User: The target is a head decoration protein from the Rhizobium/Agrobacterium group: MTDYKNAGGALQDQARKLQAVTPGSADFPLVAKGLLVLAAGDVTFIPVDNSDTETFTITGLAAGQYIPVITRRVTSATATVAAVIG

The starting nanobody, numbered sequentially along its chain: QVQLVESGGGSVQPGGSLRLSCVVSGYSISTFYMGWFRQVPGKGLEWVSGIEPDDGSTYYADSVKGRFTISQDNAKNTVYLQMNSLKPEDTAMYYCAAFPVPSVPFLSDAYWGKGTQVTVSS

Structure prediction before any mutation:
Amino acid sequence: MTDYKNAGGALQDQARKLQAVTPGSADFPLVAKGLLVLAAGDVTFIPVDNSDTETFTITGLAAGQYIPVITRRVTSATATVAAVIG
Amino acid sequence: QVQLVESGGGSVQPGGSLRLSCVVSGYSISTFYMGWFRQVPGKGLEWVSGIEPDDGSTYYADSVKGRFTISQDNAKNTVYLQMNSLKPEDTAMYYCAAFPVPSVPFLSDAYWGKGTQVTVSS
């Protein structure tokens, strides 16, 4: 368990855990509060309230950018992303 | 069991340099996106820099571009952060993190070190 949970601040005030994302065809076991971009690229994801066919793609993401959308699935990515869980 | 140990923190005057190290045991760093994060007391965790394991691509937060350099030594299983032209606003606890890539299932825990303190003041 890392000490960052006890420090406070925007990510830790809203999140309990960062997890590595591997894109796929199924929902996450837990919904993400948002996605943190760790390496530049594109991400295609499904927000929690969208249908399986209502995907959104953001292109040209830079490392360090935060996507503040509650997300249940990432279907493809050329970016490296972490899910903010909790 | 993956363990990450940071070192190289300390006190330095503005304009100075420090080199942080993160020694990883248990797994090869070639299986992780390795990143540096930092935290100032009372503020949130901030991503600083990262390095992709497959092609070695490096990434930096805008606030550190041109001053900090991430690198890795696979033979020593160690990730480095060279910090030049340090400013008082760089004062923080610095954490090394390992994000598994690729991973199954779709979400995987990151591994974190305990941190090393960097203090930049006159």

Model: All structures and effects on binding here are computed rather than measured, so they may be mistaken.

User: The starting design is the baseline. Its Y33, in CDR1, rests against target L38 and T80 and hydrogen-bonds to L38's backbone, while its S108, in CDR3, pairs backbones with target A20. Evaluate Y33->W with S108->Y: better binder, worse binder, or equivalent?

Model: A far worse binder, by prediction, with no reliable bound structure. Tryptophan lacks tyrosine's hydroxyl, and both mutations add bulk, so lost bonding or crowding could be responsible. Neither mutation can be singled out.

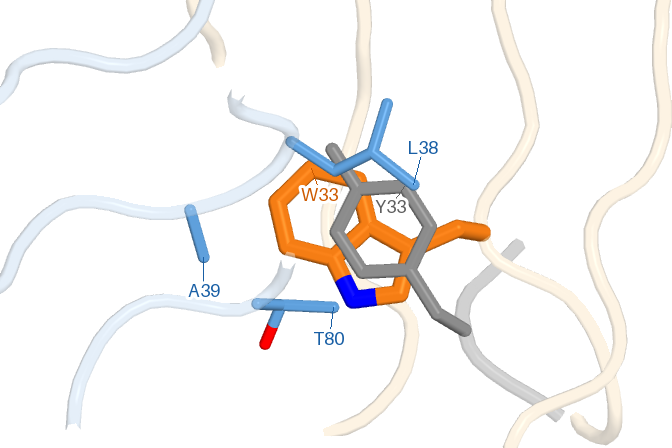
Y33->W beside target L38, A39 and T80, with the old side chain gray, the new one orange and target residues blue. In every panel, a dashed line is a polar contact in that particular model; the text counts only contacts that most of the models share.

User: Next to S108, the binder's D109 forms a salt bridge with target K17 and a hydrogen bond with Q19. Is the mutant with S108->K and D109->S a weaker or stronger partner?

Model: Much weaker, the prediction suggests, and its placement is uncertain. Removing a negative charge and adding a positive one near target K17 may turn attraction into repulsion.

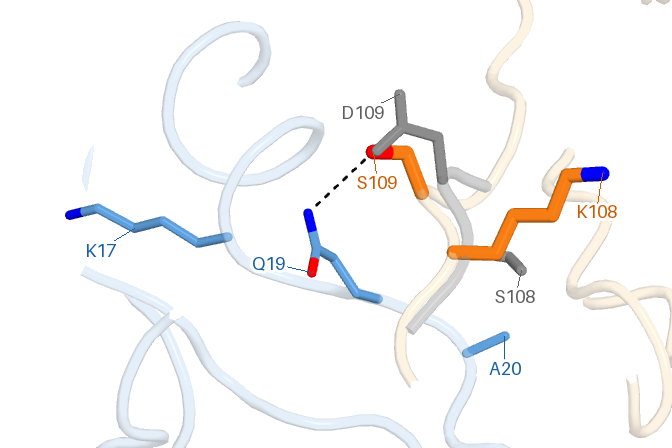
S108->K and D109->S near target K17, Q19 and A20.

User: In CDR2, E52 lies against target A39 and hydrogen-bonds to T80. Tell me plainly whether E52->F helps or harms binding.

Model: It harms predicted binding badly, leaving no convincing complex. Phenylalanine cannot make that hydrogen bond, and its broad, rigid ring may fit poorly here.

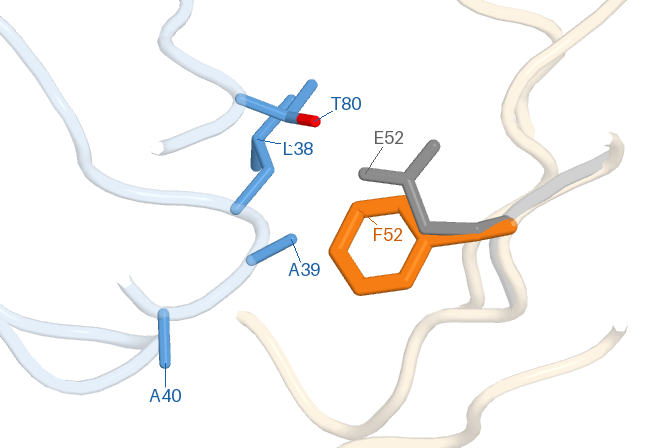
E52->F near target A39 and T80, with the mutant laid onto the baseline's pose.

User: F106, in CDR3, pairs backbones with target T22 and covers the loop residues P23, G24, A26 and F28. Imagine a mutant with F106->L and E52->V. How would its affinity compare?

Model: Predicted affinity is roughly unchanged, so the baseline stays. V52 only grazes target A39, while L106 keeps the T22 bond and touches A26 and F28. Unless the mutations offset each other, neither the hydrogen bond from 52 nor the ring at 106 seems essential.

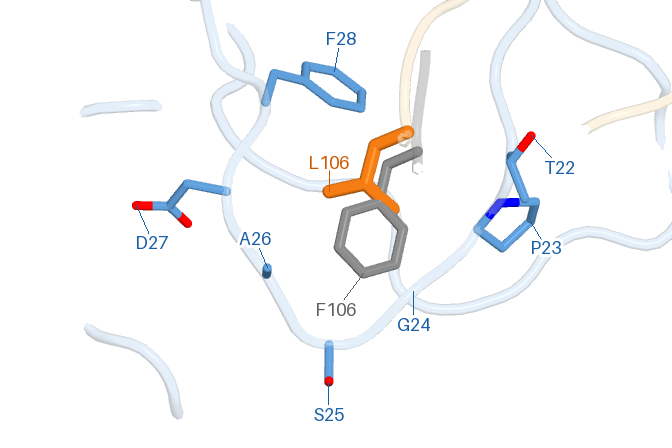
F106->L against the target loop from T22 to F28.

User: Y59, in CDR2, sits against target A39, A40 and A63. Tell me if Y59->N compromises binding.

Model: Yes, predicted binding is compromised. N59 still reaches target A39 and A63 but loses A40. A small polar amide probably covers this alanine patch less well than an aromatic ring.

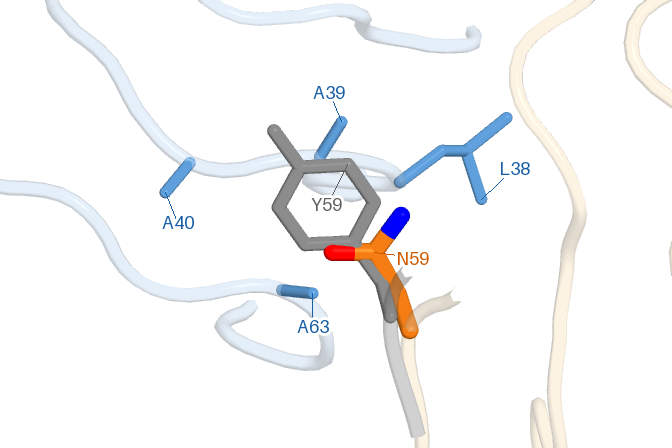
Y59->N beside target A39, A40 and A63.

User: Return to D109, the partner of target K17 and Q19. Judge the D109->Y mutant: does binding drop?

Model: Yes, it is predicted to drop sharply, and no dependable binding arrangement emerges. This mutation stands alone, so position 109 itself matters. A short acidic side chain likely suits these polar neighbors better than a large neutral ring.

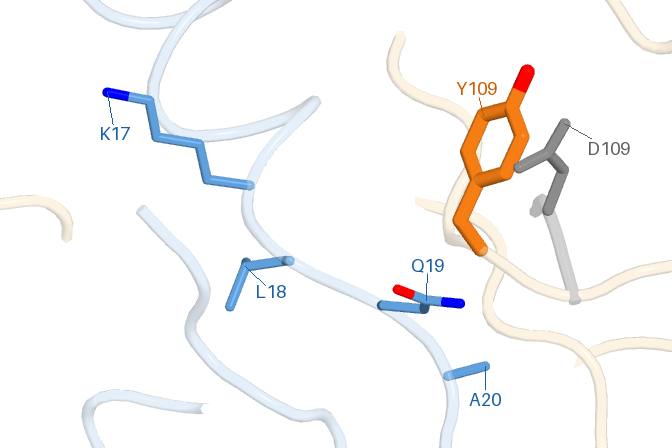
D109->Y near target K17, L18, Q19 and A20.

User: In CDR3, F99 contacts target L18, A20, L38 and A82, and L107 nestles among Q19, V21, F28, P29 and I85. Evaluate F99->N with L107->S: better, worse, or equivalent?

Model: Far worse in the prediction, which cannot settle on a bound position. Both target patches are largely hydrophobic, and smaller polar side chains would leave them poorly covered. How the loss divides between the mutations is unknown.

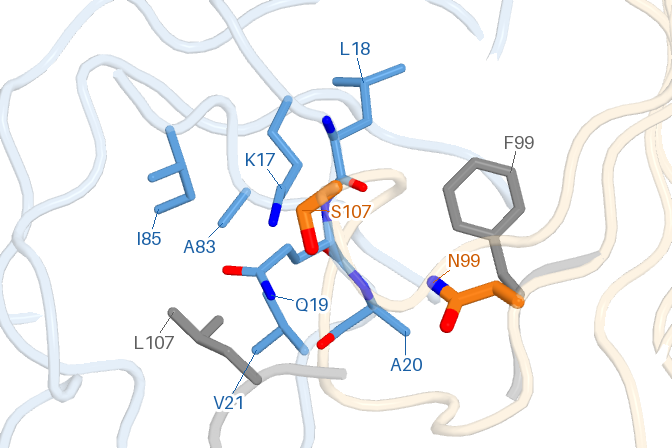
F99->N and L107->S near target L18, A20, V21 and I85, with the mutant laid onto the baseline's pose.

User: The baseline still has E52 at target A39 and T80, and F106 on the loop from T22 to F28. Is the mutant with E52->R and F106->Y a weaker or stronger partner?

Model: Stronger, it appears from the prediction, and it becomes the baseline. R52 hydrogen-bonds to target T80 and also to the backbone of T78, while Y106 keeps the contacts phenylalanine had. Arginine's long, flexible reach toward a backbone carbonyl is a plausible explanation, but the mutations share the credit.

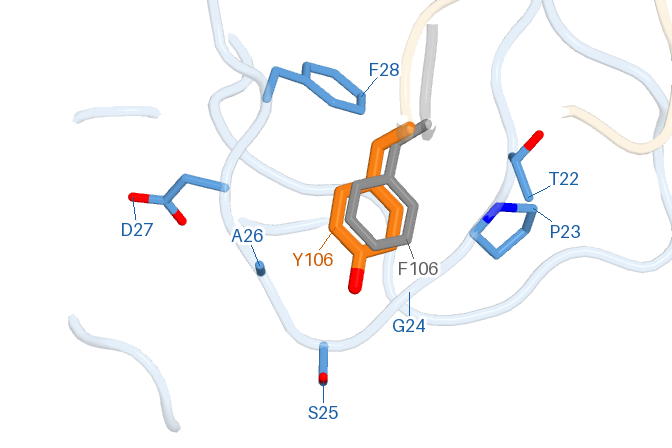
F106->Y against target T22, P23, G24, A26 and F28.

User: With R52 and Y106 carried forward, Y59 still meets target A39, A40 and A63. Tell me plainly whether Y59->V helps or harms.

Model: It does great harm to predicted binding, with no trustworthy docked structure. Valine is hydrophobic but short. Since asparagine also falls behind, the patch probably needs the reach and flat face of tyrosine.

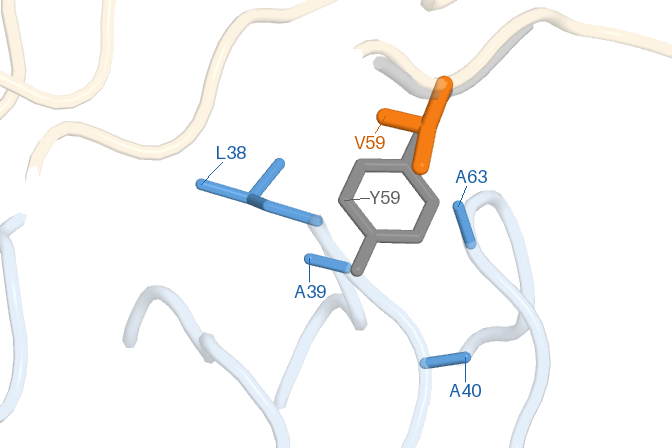
Y59->V near target A39, A40 and A63.

User: In CDR3, P100 just brushes target A20, and S103 hydrogen-bonds to T22 through both backbone and side chain. Imagine P100->L with S103->D. How would affinity compare with the baseline's?

Model: Lower affinity is predicted. L100 remains at the fringe of target A20, and D103 has no lasting contact with the target. Losing the T22 bonds may be the cost, though replacing proline could also loosen the binder's loop.

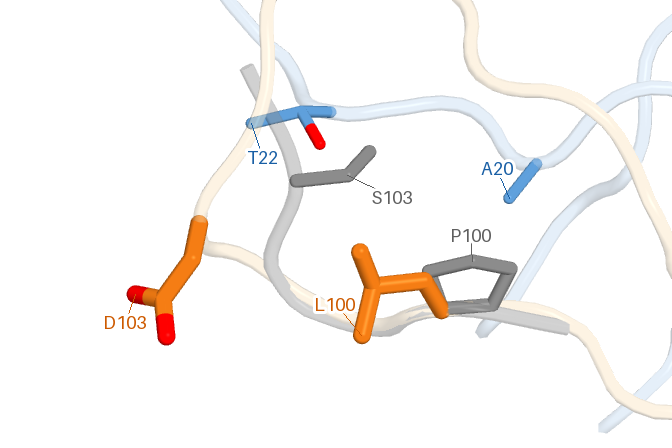
P100->L and S103->D near target A20 and T22.

User: In this baseline D109 hydrogen-bonds to target Q19, and S103 to T22. Tell me if S103->M with D109->R compromises binding.

Model: Yes, severely, according to the prediction. M103 keeps only the backbone bond to target T22, and R109 hardly reaches Q19. Both lose a side-chain hydrogen bond, and the reversed charge may be unwelcome near target K17, but the effects cannot be separated.

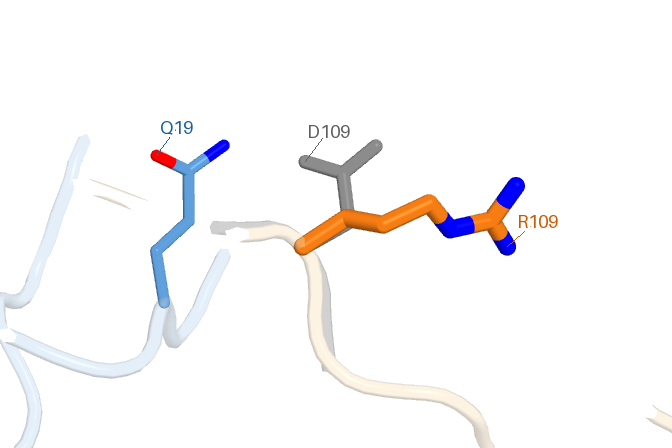
D109->R beside target Q19.

User: S108 pairs its backbone with target A20. Judge S108->K on its own: does binding drop?

Model: Yes, predicted binding drops. K108 keeps the A20 bond, and the binder's Y106 even gains contact with target T22, so the contacts don't explain the loss. Lysine's length or charge may simply be awkward here.

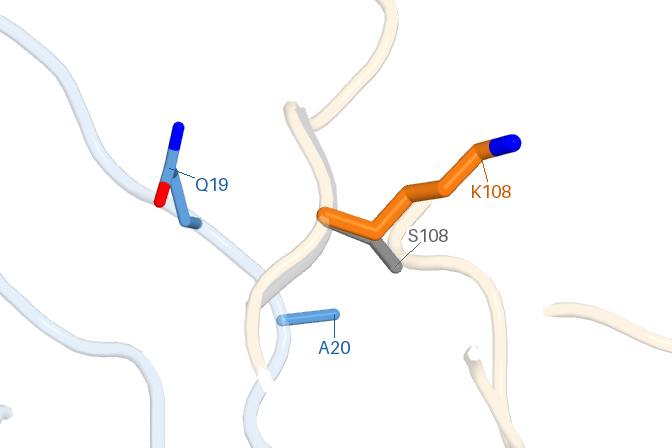
S108->K beside target Q19 and A20.

User: F99 fills the patch around target L18, A20, L38 and A82, while S103 bonds to T22. Evaluate F99->W with S103->W: better, worse, or equivalent?

Model: A far worse binder is predicted, with no credible fit to the target. Tryptophan keeps position 99 aromatic, but the larger rings may crowd the interface or distort CDR3. Either mutation could be responsible.

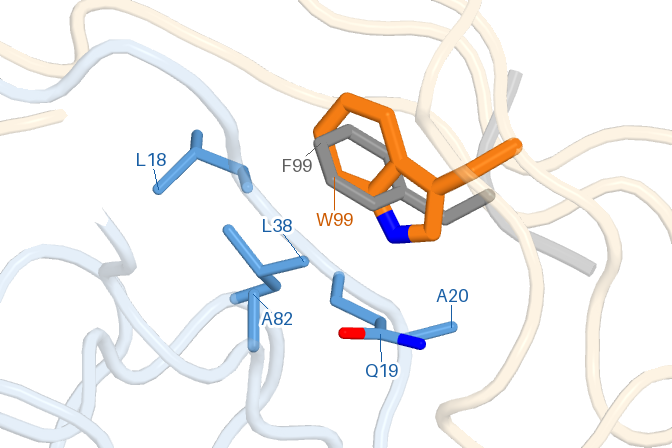
F99->W near target L18, A20, L38 and A82.

User: Y106 pairs backbones with target T22 and lies across P23, G24, A26 and F28. Is the Y106->P mutant a weaker or stronger partner?

Model: Stronger, by prediction, so P106 joins R52 in the baseline. It keeps the T22 backbone bond, presumably through its carbonyl since proline has no amide hydrogen, and otherwise touches only F28. Elsewhere, the binder's V101 now meets target T80, P105 meets T22, and the backbone of framework L45 hydrogen-bonds to Q14. Proline may hold CDR3 in a shape that seats the whole binder better.

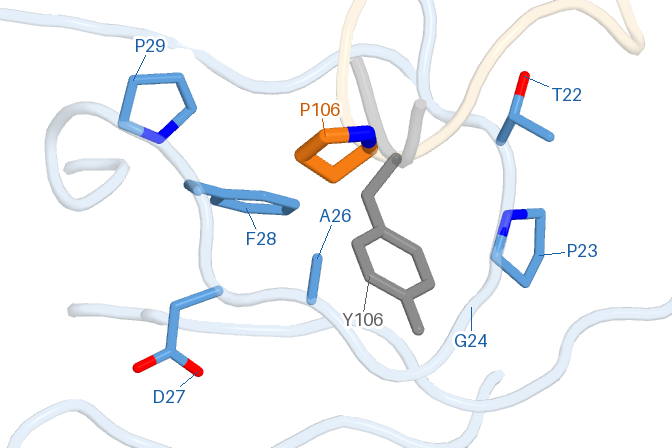
Y106->P against the target loop that includes T22, F28 and P29.

User: In this baseline, S103 holds target T22 through a backbone hydrogen bond. Tell me plainly whether S103->L helps or harms.

Model: It harms predicted binding. L103 only skims T22, and the binder also loses L45's bond to target Q14 and V101's contact with T80. Small, polar serine may permit a loop shape that the replacements disturb.

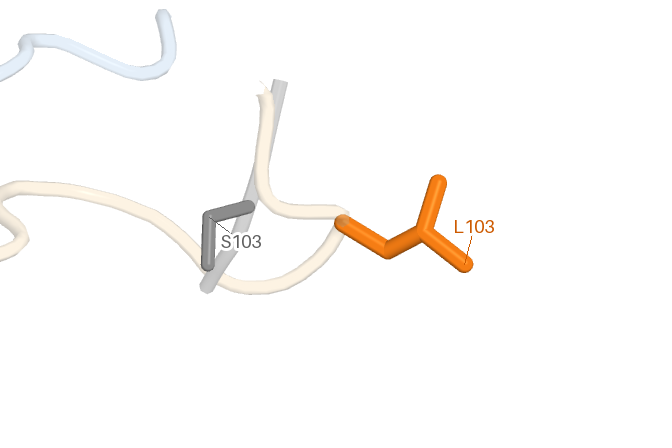
S103->L, with the old binder laid onto the new pose and no target residue close enough to draw.

User: P100 lightly touches target A20, and L107 sits among Q19, V21, F28, P29 and I85. Imagine P100->T with L107->N. How would affinity compare?

Model: Much lower affinity is expected. T100 still only grazes A20, while N107 makes no steady contact. The binder's L45, V101 and S103 also lose their links to target Q14, T80 and T22. A polar amide probably cannot replace leucine as a hydrophobic anchor, although the proline mutation may contribute.

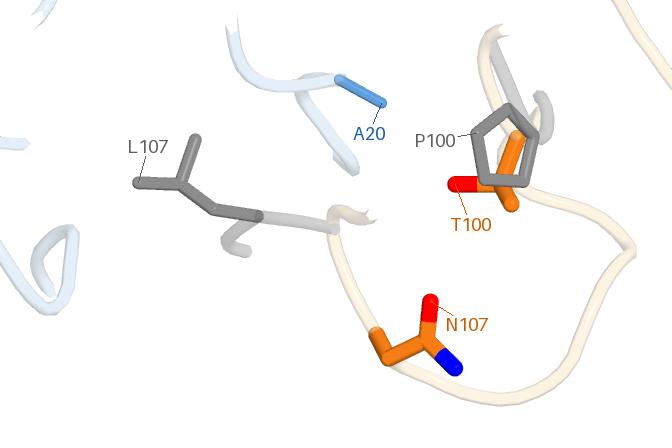
P100->T and L107->N with target A20, the old binder laid onto the new pose.

User: Take P100 alone, with its faint contact to target A20. Tell me if P100->V compromises binding.

Model: Yes, the prediction shows weaker binding. V100 touches A20 just as lightly, but the binder's L45 and V101 lose their links to target Q14 and T80. Proline's value here likely lies in shaping CDR3.

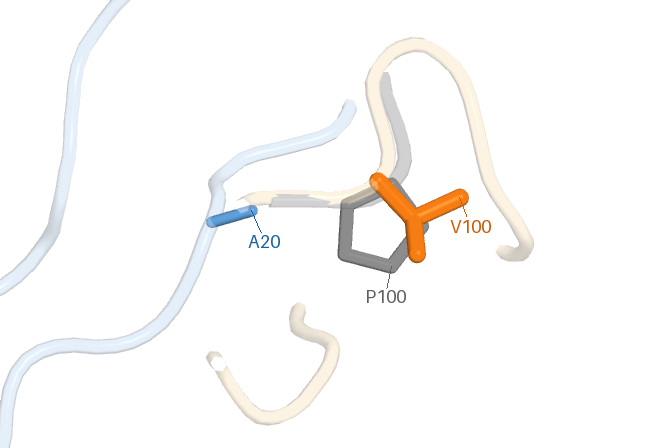
P100->V beside target A20.

User: Which design is best overall?

Model: The one carrying E52->R and F106->P relative to the start. Its predicted binding is far better than the starting design's, and its interface is modelled with confidence.

Its sequence is: QVQLVESGGGSVQPGGSLRLSCVVSGYSISTFYMGWFRQVPGKGLEWVSGIRPDDGSTYYADSVKGRFTISQDNAKNTVYLQMNSLKPEDTAMYYCAAFPVPSVPPLSDAYWGKGTQVTVSS

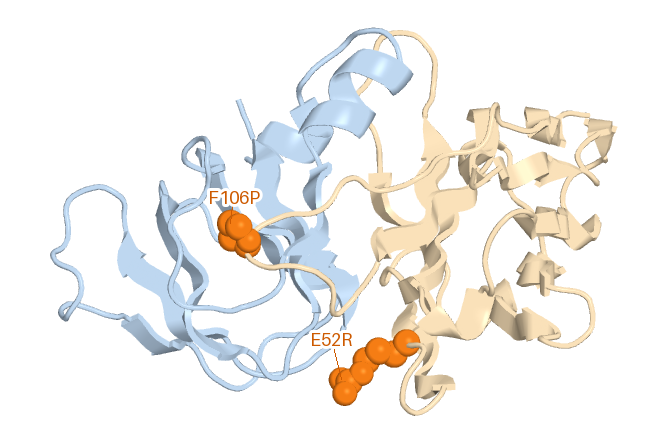
The whole final complex, with the target pale blue, the binder pale orange and the side chains changed from the start as orange spheres.

User: What does this target want from a binder?

Model: The predictions favor a well-shaped CDR3 running along target Q19 to T22, with backbone hydrogen bonds from S108 to A20 and from S103 and P106 to T22. They favor proline at binder positions 100 and 106, serine at 103 and 108, and aspartate at 109 beside target Q19. F99 covers target A20 and L38, and L107 fills the patch around V21, F28 and I85. Both appear to be hydrophobic anchors, though each is changed only alongside another mutation.

Outside CDR3, the favored design has Y33 on target L38 and T80, Y59 across A39, A40 and A63, and R52 reaching T78's backbone, although arginine's benefit is never isolated. Framework residues also contribute, with W47 on target L38, A63 and G64, and L45, Y95 and W112 around L11.

The predictions argue against phenylalanine at 52, short side chains at 59, leucine at 103, lysine at 108, and giving up P100 or D109. On the weaker evidence of paired mutations, they also disfavor tryptophan at 33 or 99 and polar replacements at 99 or 107.